# A nanobody at the helix and strand edge of an acylphosphatase

This site on acylphosphatase from *Thermogymnomonas acidicola* poses a mixed chemical problem. A helix lies beside a β-strand, and a binder must accommodate backbone hydrogen-bonding groups, nonpolar side chains and charges of both signs within one patch. All structures and binding effects reported here are computed predictions, not measurements.

Target sequence: MGMKSYRVRFFGRVQGVNFRRSTADMARRLGVRGWVMNMPDGSVEALLQGPEERVRELVDYCRTSIRLASVTRVQLEEVEAEEFMDFTVRL

Starting nanobody (VHH): QVQLQESGGGLVMTGGSLRLSCAVSGRTNGLNVMAWFRQAPGKEREFVSGMELLFEKTYSADSVKDRFTISRDKTKNTVYLQMNSLKPEDTAVYYCAADRDMYLDGPFENLKNYYWGQGTQVTVSS

Modelled complex:
Amino acid sequence: MGMKSYRVRFFGRVQGVNFRRSTADMARRLGVRGWVMNMPDGSVEALLQGPEERVRELVDYCRTSIRLASVTRVQLEEVEAEEFMDFTVRL
Amino acid sequence: QVQLQESGGGLVMTGGSLRLSCAVSGRTNGLNVMAWFRQAPGKEREFVSGMELLFEKTYSADSVKDRFTISRDKTKNTVYLQMNSLKPEDTAVYYCAADRDMYLDGPFENLKNYYWGQGTQVTVSS
């Protein structure tokens, strides 16, 4: 399976609930690279770079398993991106 | 824009099989859900089966889950509904639908955001 890049937007109660840190911690466990950040509209956006199966696992984790968050809607799209070597929390 | 075109409908005897196809064209990147709905005369449109596209997770209504199977050919941007053991109550217009959003409780709650095909008639006779 090849490395791919995905832009993902999570909607719901996702800011102020440790969502970005939880996403980053799980991304590092799964070997997914990229970043996660809060968006002005209250959503959280991430760039997830890795094998499709690992990205699926991370998205499923973020959708269902971050205790204080309540994700109601997800948008996901494959994109072209530079290669990342780590996973970071952005502003 | 996204365009959806169903095909494969027709007349079939009770117990028979049909395979419906939905070809997707236009701006297809960012579509996350494709689904089949059906509508019989005088009834509301109802969910039949659906798929989260990038991860191929599938869902089916209880009334069809042991008879109908949704599948996808990534190389052709096409989604299929294999319908086996057809019954007269399966008679309906079958619609293909697509959505950019995946919802927590299933991909099929907010019909207003869907792109819709024109429908294909399935008629199951005795």
């Amino acid at each position: 399976m090849g490395m791919k890049s995905y832009r993902v937007r999570f909607f719901g109660r996702v800011q102020g609930v440790n969502f970005r840190r939880s996403t980053a911690d799980m991304a590092r466990r799964l070997g997914v690279r990229g970043w996660v950040m809060n968006m002005p509209d209250g959503s959280v956006e991430a760039l997830l770079q890795g094998p499709e199966e690992r990205v699926r696992e991370l998205v499923d984790y973020c959708r269902t398993s971050i205790r204080l968050a309540s994700v109601t809607r997800v948008q996901l799209e494959e994109v072209e991106a530079e290669e990342f070597m780590d996973f970071t929390v952005r502003l | 824009q996204v365009q959806l075109q169903e095909s494969g409908g027709g007349l079939v005897m009770t117990g028979g099989s049909l395979r419906l196809s939905c070809a997707v064209s236009g701006r297809t990147n960012g579509l996350n859900v494709m689904a089949w709905f059906r509508q019989a005369p005088g009834k509301e449109r109802e969910f039949v089966s659906g798929m989260e596209l990038l991860f191929e997770k599938t869902y089916s209504a209880d009334s069809v889950k042991d008879r109908f199977t949704i599948s996808r050919d990534k190389t052709k941007n096409t989604v299929y509904l294999q319908m086996n053991s057809l019954k007269p109550e399966d008679t309906a217009v079958y619609y293909c639908a697509a959505d950019r959003d995946m919802y927590l409780d299933g991909p099929f709650e907010n019909l207003k955001n869907y792109y819709w095909g024109q429908g294909t008639q399935v008629t199951v006779s005795s």

Residues are numbered sequentially along each chain, without an antibody numbering scheme. Each variant is compared with the parent sequence, meaning the best design up to that point, and its changes are discarded unless stated otherwise.

## CDR3 and the target strand

After N29Q + L104W, the binder is predicted to hold the target far more loosely than the parent sequence does. In the parent, binder Asn29 hydrogen-bonds to the backbone of target Glu78 and rests against Glu77, while binder Leu104 only grazes the surface around target Arg63 and Thr72. Both replacements are larger, but the variant has no reliable modelled pose to show whether either is obstructive.

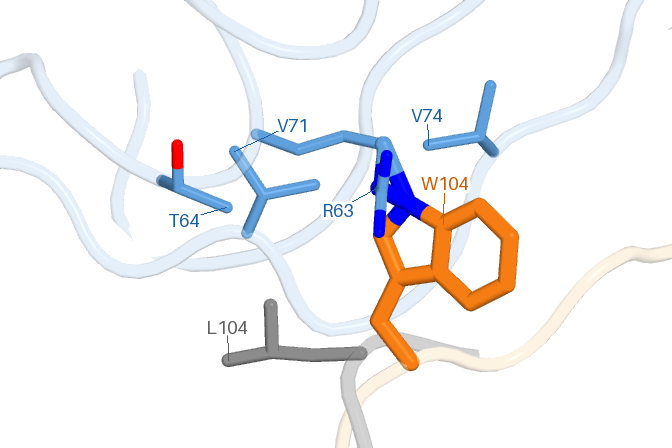
L104W near target Arg63, Thr64, Val71 and Val74, with the old side chain gray, the new one orange and target residues blue. Each close-up shows one of several predicted models, with close polar atoms joined by dashes; only those that persist from model to model count as bonds in the text.

For L104P, the prediction is that binding goes up. Binder Pro104 settles against target Arg63, which leucine hardly reached, and binder Leu54 gains contact with target Glu52. Proline restricts the backbone and may steady CDR3 in a suitable shape. This variant becomes the parent sequence.

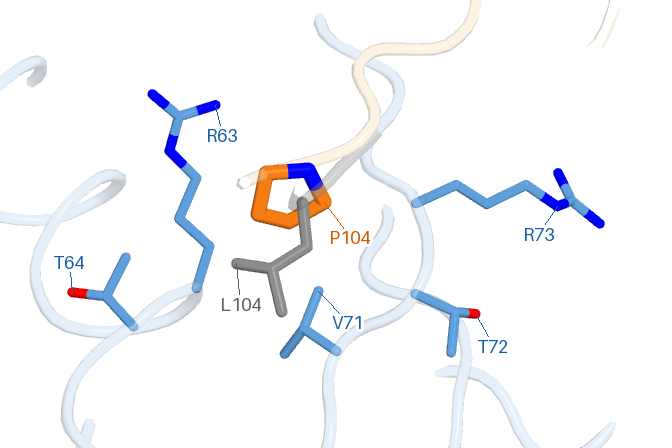
L104P beside target Arg63, Thr64, Val71, Thr72 and Arg73.

With R100F + M102R, predicted affinity falls steeply, and no dependable pose emerges. Binder Arg100 had only marginal contact, but Met102 lay against target Val74 and shared a backbone hydrogen bond with it. A charge may suit that nonpolar spot poorly, although the two changes cannot be separated.

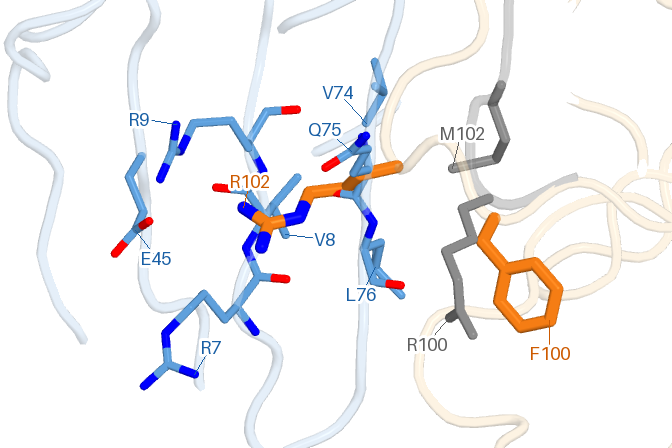
R100F + M102R laid onto the parent's pose, near target Arg7, Arg9, Val74 and Gln75.

Introducing N32S + Y103K lowers computed affinity sharply and leaves the binder's placement uncertain. Binder Asn32 hydrogen-bonded to the backbone of target Leu76, and binder Tyr103 leaned on target Arg73. Serine may be too short for the former role, while lysine would replace an aromatic ring with a positive charge beside arginine.

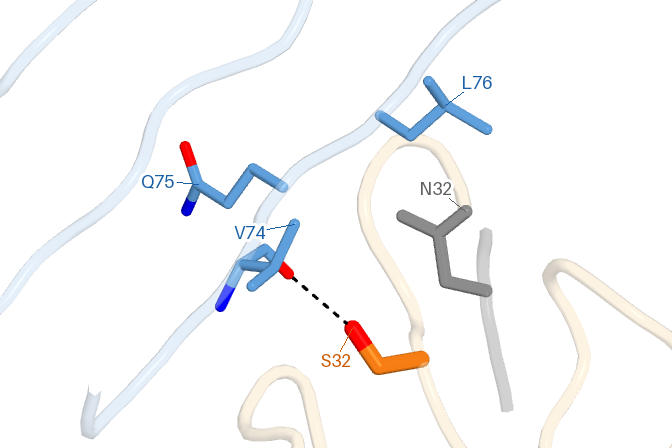
N32S beside target Val74, Gln75 and Leu76.

## CDR2 and the charged helix

After G30A + E52R, the binder is expected to grip the target much more weakly, and the model finds no convincing pose. Binder Gly30 merely brushed target Leu76 and Glu77, whereas binder Glu52 formed a salt bridge with target Arg63. Reversing that charge plausibly turns attraction into repulsion, though the alanine may also contribute.

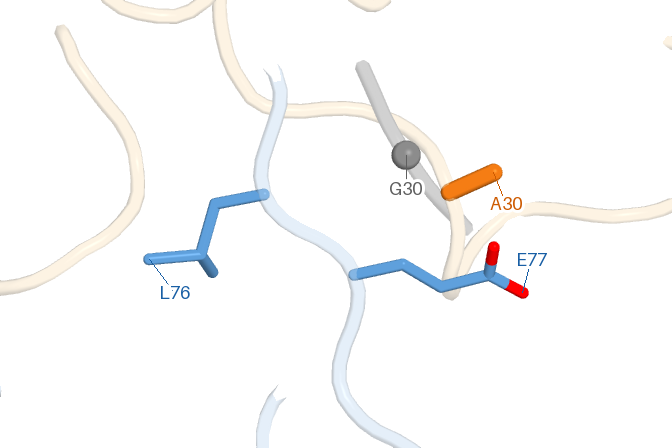
G30A near target Leu76 and Glu77.

The prediction for L54D + D101K is that binding drops a long way, with no trustworthy pose. Binder Leu54 nestled among target Glu52, Arg56 and Leu76, where aspartate would put a charge against a leucine and near another acid. Binder Asp101 formed a salt bridge with target Arg73 and a hydrogen bond with Gln75; lysine would confront that arginine with like charge.

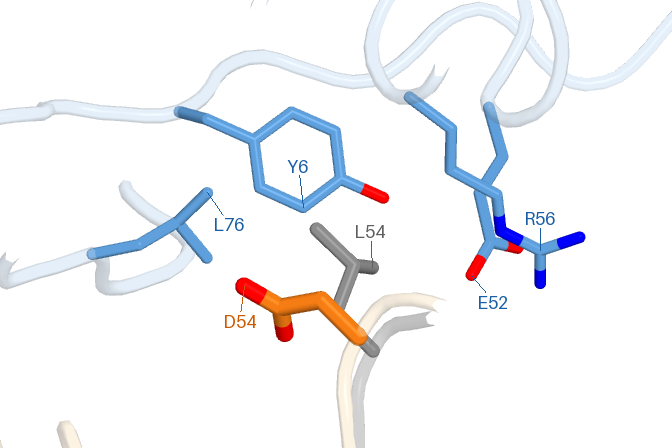
L54D laid onto the parent's pose, among target Tyr6, Glu52, Arg56 and Leu76.

With K57E, modelled affinity falls greatly. Binder Lys57 sat close to the like charge of target Arg63, and glutamate does form a salt bridge there. However, it also approaches target Asp60, exchanging one repulsion for another. That may contribute, but the contacts do not fully explain so large a loss.

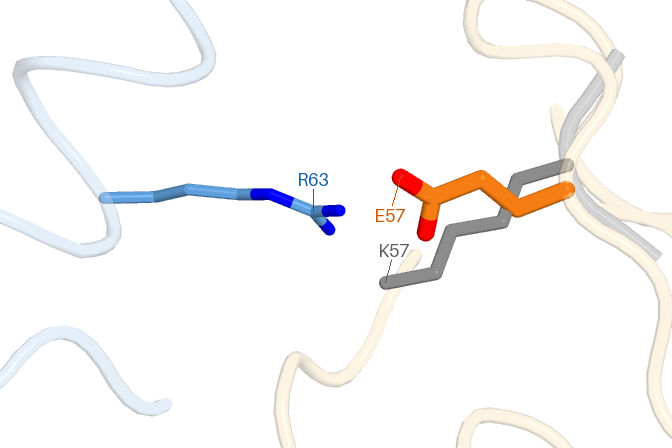
K57E beside target Arg63.

Introducing L54K + P104Q strongly reduces predicted affinity. Binder Lys54 retains contact with target Leu76 but loses target Glu52 and Arg56, including the backbone hydrogen bond to the latter. Binder Gln104 trades contact with target Arg63 for a backbone hydrogen bond and contact with Thr72, and binder Phe55 also leaves Arg63. The gain on the strand appears not to offset a weaker hold on the helix.

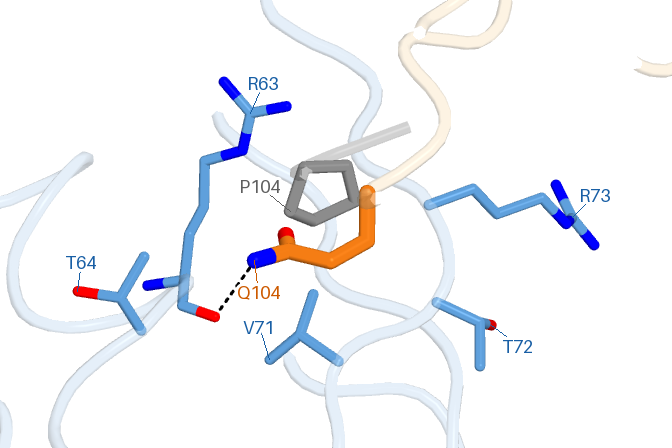
P104Q near target Arg63, Val71, Thr72 and Arg73.

After N32E + E52Q, the predicted hold on the target is far looser, and the pose is unresolved. Glutamate at binder position 32 cannot donate a side-chain hydrogen bond to the backbone of target Leu76. Glutamine at binder position 52 lacks the charge for the salt bridge with target Arg63. Either loss could be responsible.

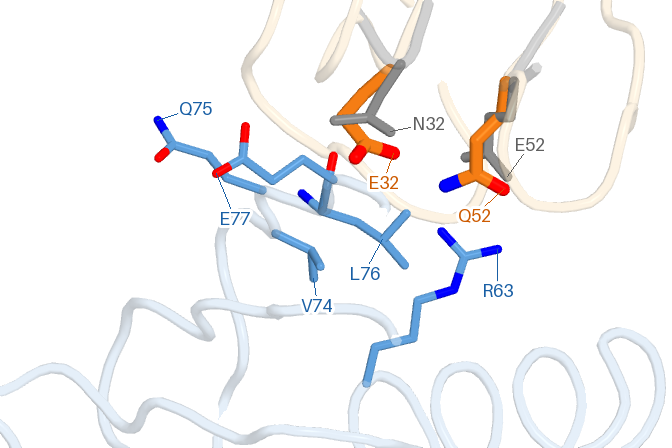
N32E + E52Q laid onto the parent's pose, near target Arg63, Gln75, Leu76 and Glu77.

For N29S + F55K, computed binding is down substantially, without a credible pose. Binder Phe55 spread across target Arg56, Val59, Asp60 and Arg63; lysine offers no flat ring and would add positive charge between the arginines. Serine at binder position 29 may also fall short of the backbone of target Glu78.

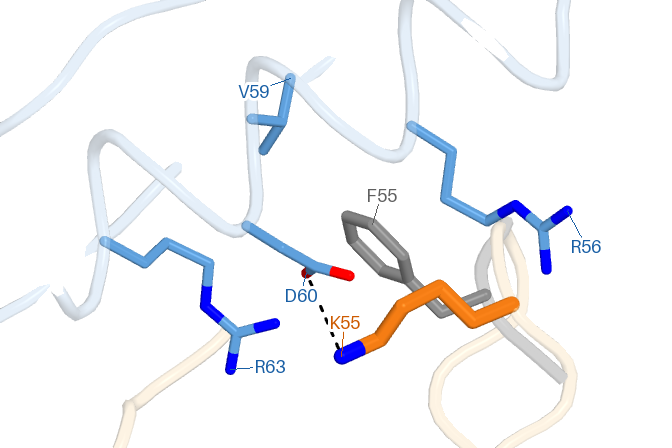
F55K against target Arg56, Val59, Asp60 and Arg63.

## CDR1 and the interface rim

With N29Y + G30R, predicted affinity falls. Binder Tyr29 gives up the hydrogen bond to the backbone of target Glu78 and only skims Glu77, while binder Arg30 finds no lasting partner. CDR2 contacts also shift, with binder Leu54 and Phe55 gaining target Tyr6 but losing Arg56 and Val59, respectively. The added bulk seems to bring little in return.

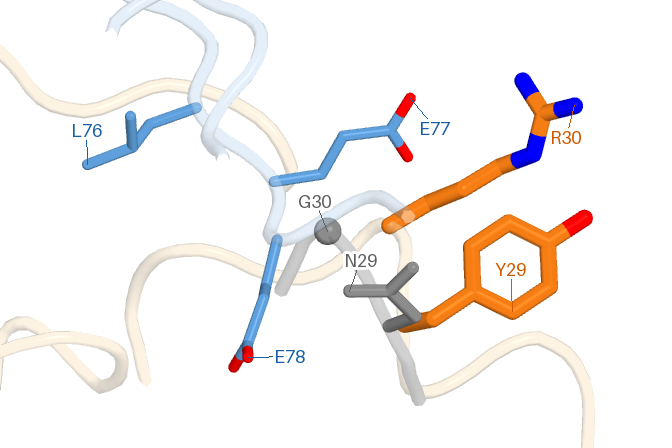
N29Y + G30R near target Leu76, Glu77 and Glu78.

Introducing N32F + K57M cuts expected affinity severely, and the binder cannot be placed reliably. Methionine removes the positive charge of binder Lys57 near target Arg63, but phenylalanine cannot reproduce the hydrogen bond from binder Asn32 to target Leu76. Any electrostatic relief appears to be outweighed.

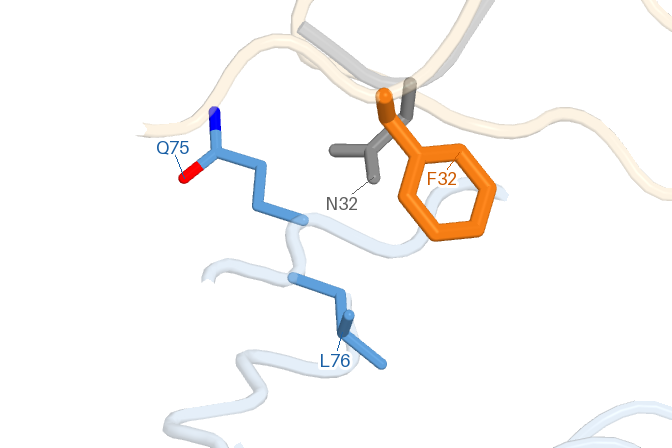
N32F beside target Gln75 and Leu76.

After N32T + M102S, the binder is predicted to hold on much less tightly, again without a settled pose. Threonine may not reach the backbone of target Leu76 as binder Asn32 did. Serine could in principle keep the backbone hydrogen bond of binder Met102, but has little side chain to cover target Val74.

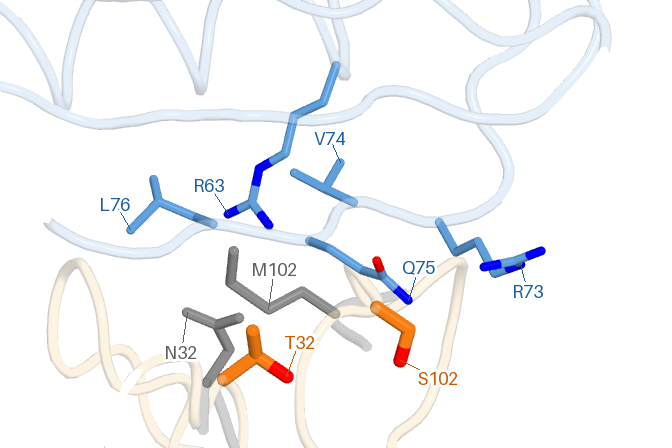
N32T + M102S laid onto the parent's pose, near target Arg73, Val74, Gln75 and Leu76.

For N113Y, the prediction is that binding goes down. Neither asparagine nor tyrosine at this binder CDR3 position touches the target consistently, so the contacts do not explain the result. An indirect effect on loop shape is possible.

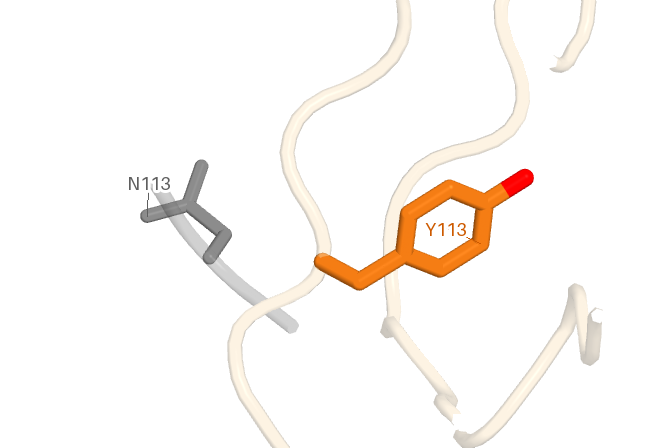
N113Y with the parent binder laid onto the new pose, and no target residue close enough to draw.

## The helix–strand junction and adjoining strand

With V33T + L54F, predicted affinity rises. Binder Phe54 keeps leucine's contacts with target Arg56 and Leu76, including the backbone hydrogen bond to Arg56, and reaches Tyr6, Val55 and Val59 in place of target Glu52. Binder Met102 also gains target Leu76. The ring probably fills this largely nonpolar junction better. Binder position 33 makes no persistent contact before or after, but an indirect contribution cannot be excluded. Both changes enter the parent sequence.

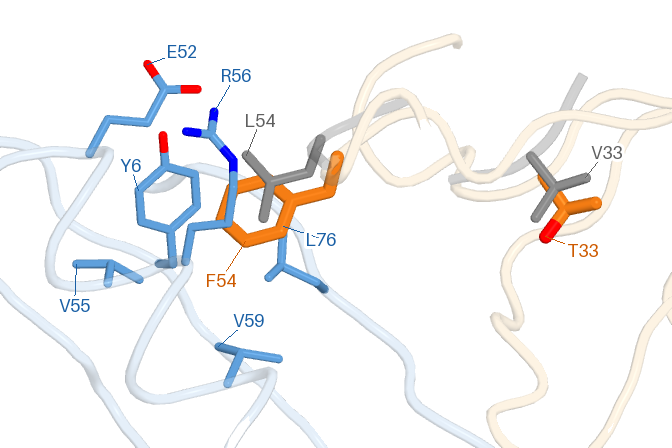
V33T + L54F with target Tyr6, Val55, Arg56, Val59 and Leu76.

Introducing D101N + F108G raises computed affinity. Binder Asn101 replaces the salt bridge to target Arg73 with a hydrogen bond, still lies against that residue and keeps the bond to Gln75. Binder Met102 loses its contact with target Leu76. A neutral amide may be cheaper to strip of water than a carboxylate. Binder position 108 has no stable target contact with either residue, yet glycine could alter the loop, so neither change can be credited alone. Both are carried forward.

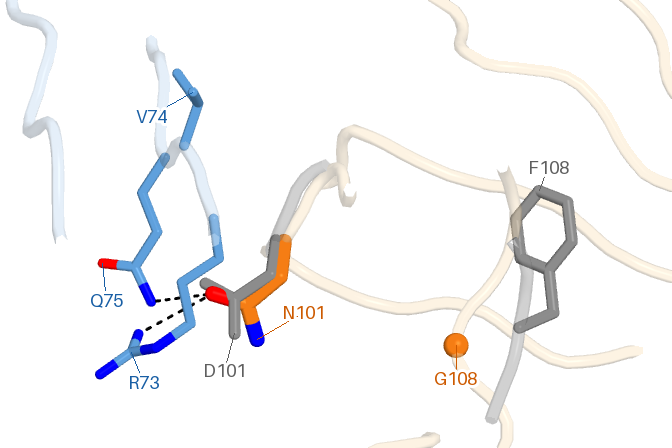
D101N + F108G with target Arg73, Val74 and Gln75.

After F54V + Y103W, the binder's predicted hold is far weaker. Binder Val54 still touches target Tyr6 and Leu76 but loses Val55, Arg56 and Val59 on the helix. Binder Trp103 remains against target Arg73 and adds a backbone hydrogen bond to Arg63. An underfilled junction is the likelier cause, although neither change is tested alone.

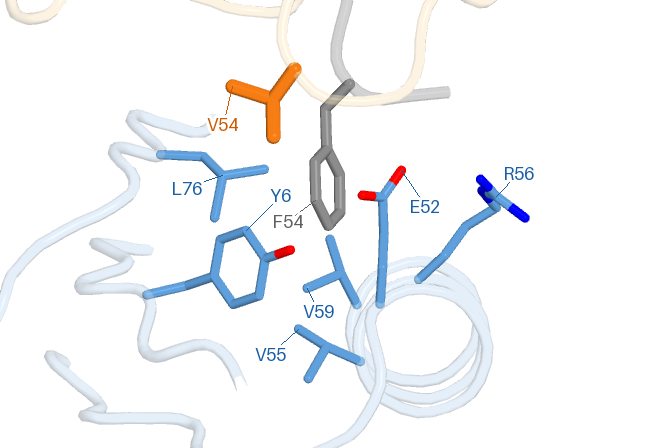
F54V among target Tyr6, Val55, Arg56, Val59 and Leu76.

For R100N + M102Y, modelled binding is down by a wide margin. Binder Asn100 is as peripheral as arginine was, and binder Tyr102 preserves both the backbone hydrogen bond and the contact with target Val74. Binder Phe54 exchanges target Val59 for Glu52, suggesting a small displacement, but these differences hardly account for the size of the loss.

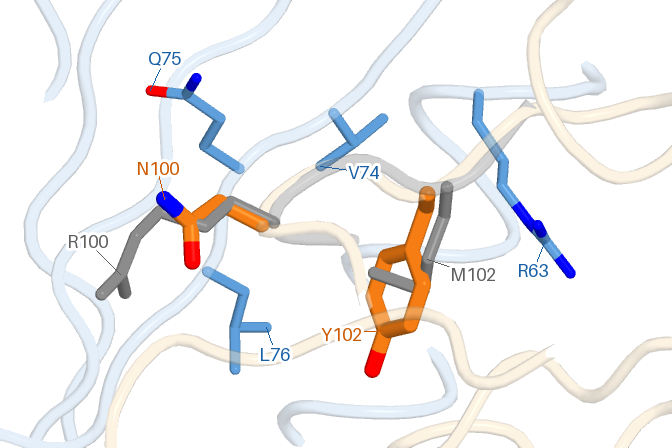
R100N + M102Y near target Arg63, Val74, Gln75 and Leu76.

With N32G, predicted affinity falls. Binder Gly32 loses both the hydrogen bond and the side-chain contact with target Leu76, while binder Pro104 shifts from target Thr72 toward Arg63 and Val71. This single change supports a role for the asparagine itself, consistent with the earlier paired changes at this position.

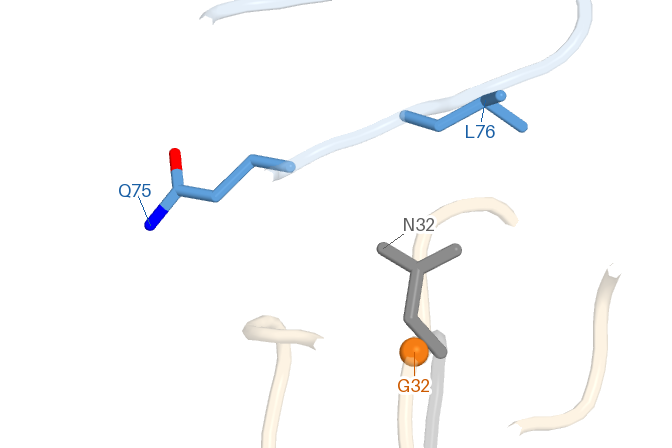
N32G beside target Gln75 and Leu76.

## The interface as a whole

The best design carries V33T + L54F + D101N + L104P + F108G. It is predicted to bind far better than the starting nanobody, and its interface is modelled with confidence.

Final sequence: QVQLQESGGGLVMTGGSLRLSCAVSGRTNGLNTMAWFRQAPGKEREFVSGMELFFEKTYSADSVKDRFTISRDKTKNTVYLQMNSLKPEDTAVYYCAADRNMYPDGPGENLKNYYWGQGTQVTVSS

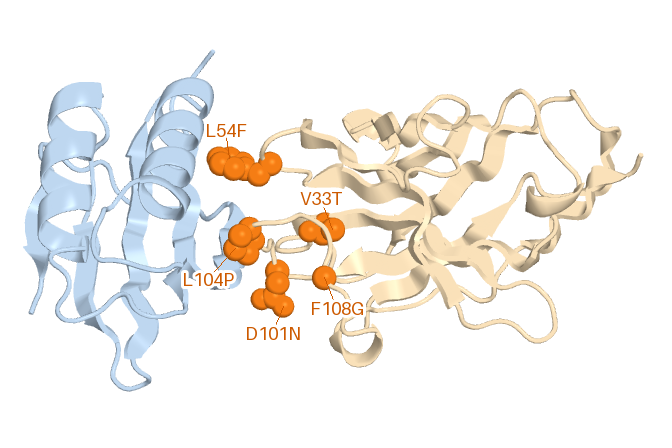
The final complex, with the target pale blue, the binder pale orange and side chains that differ from the start as orange spheres.

On the helix side, the predictions favor aromatic rings at binder positions 54 and 55, with Phe54 spanning the junction from target Val55 and Val59 to Tyr6 and Leu76, and Phe55 covering the helix from Arg56 to Arg63. Acidic binder Glu52 pairs with target Arg63.

Along the strand, they favor short amides, with binder Asn29 and Asn32 bonding to the backbone of target Glu78 and Leu76, and binder Asn101 engaging target Arg73 and Gln75. Binder Met102 supplies backbone pairing and flexible nonpolar cover at target Val74, binder Tyr103 sets a ring against target Arg73, and proline suits binder position 104, ending beside target Thr72.

The predictions disfavor charged or small residues at binder position 54, lysine at 55, positive charge facing target Arg63 or Arg73 from binder positions 52, 101 or 103, and replacement of binder Asn32, though much of this evidence comes from paired changes. They also disfavor glutamate at binder position 57, where a new salt bridge comes with a neighboring like charge.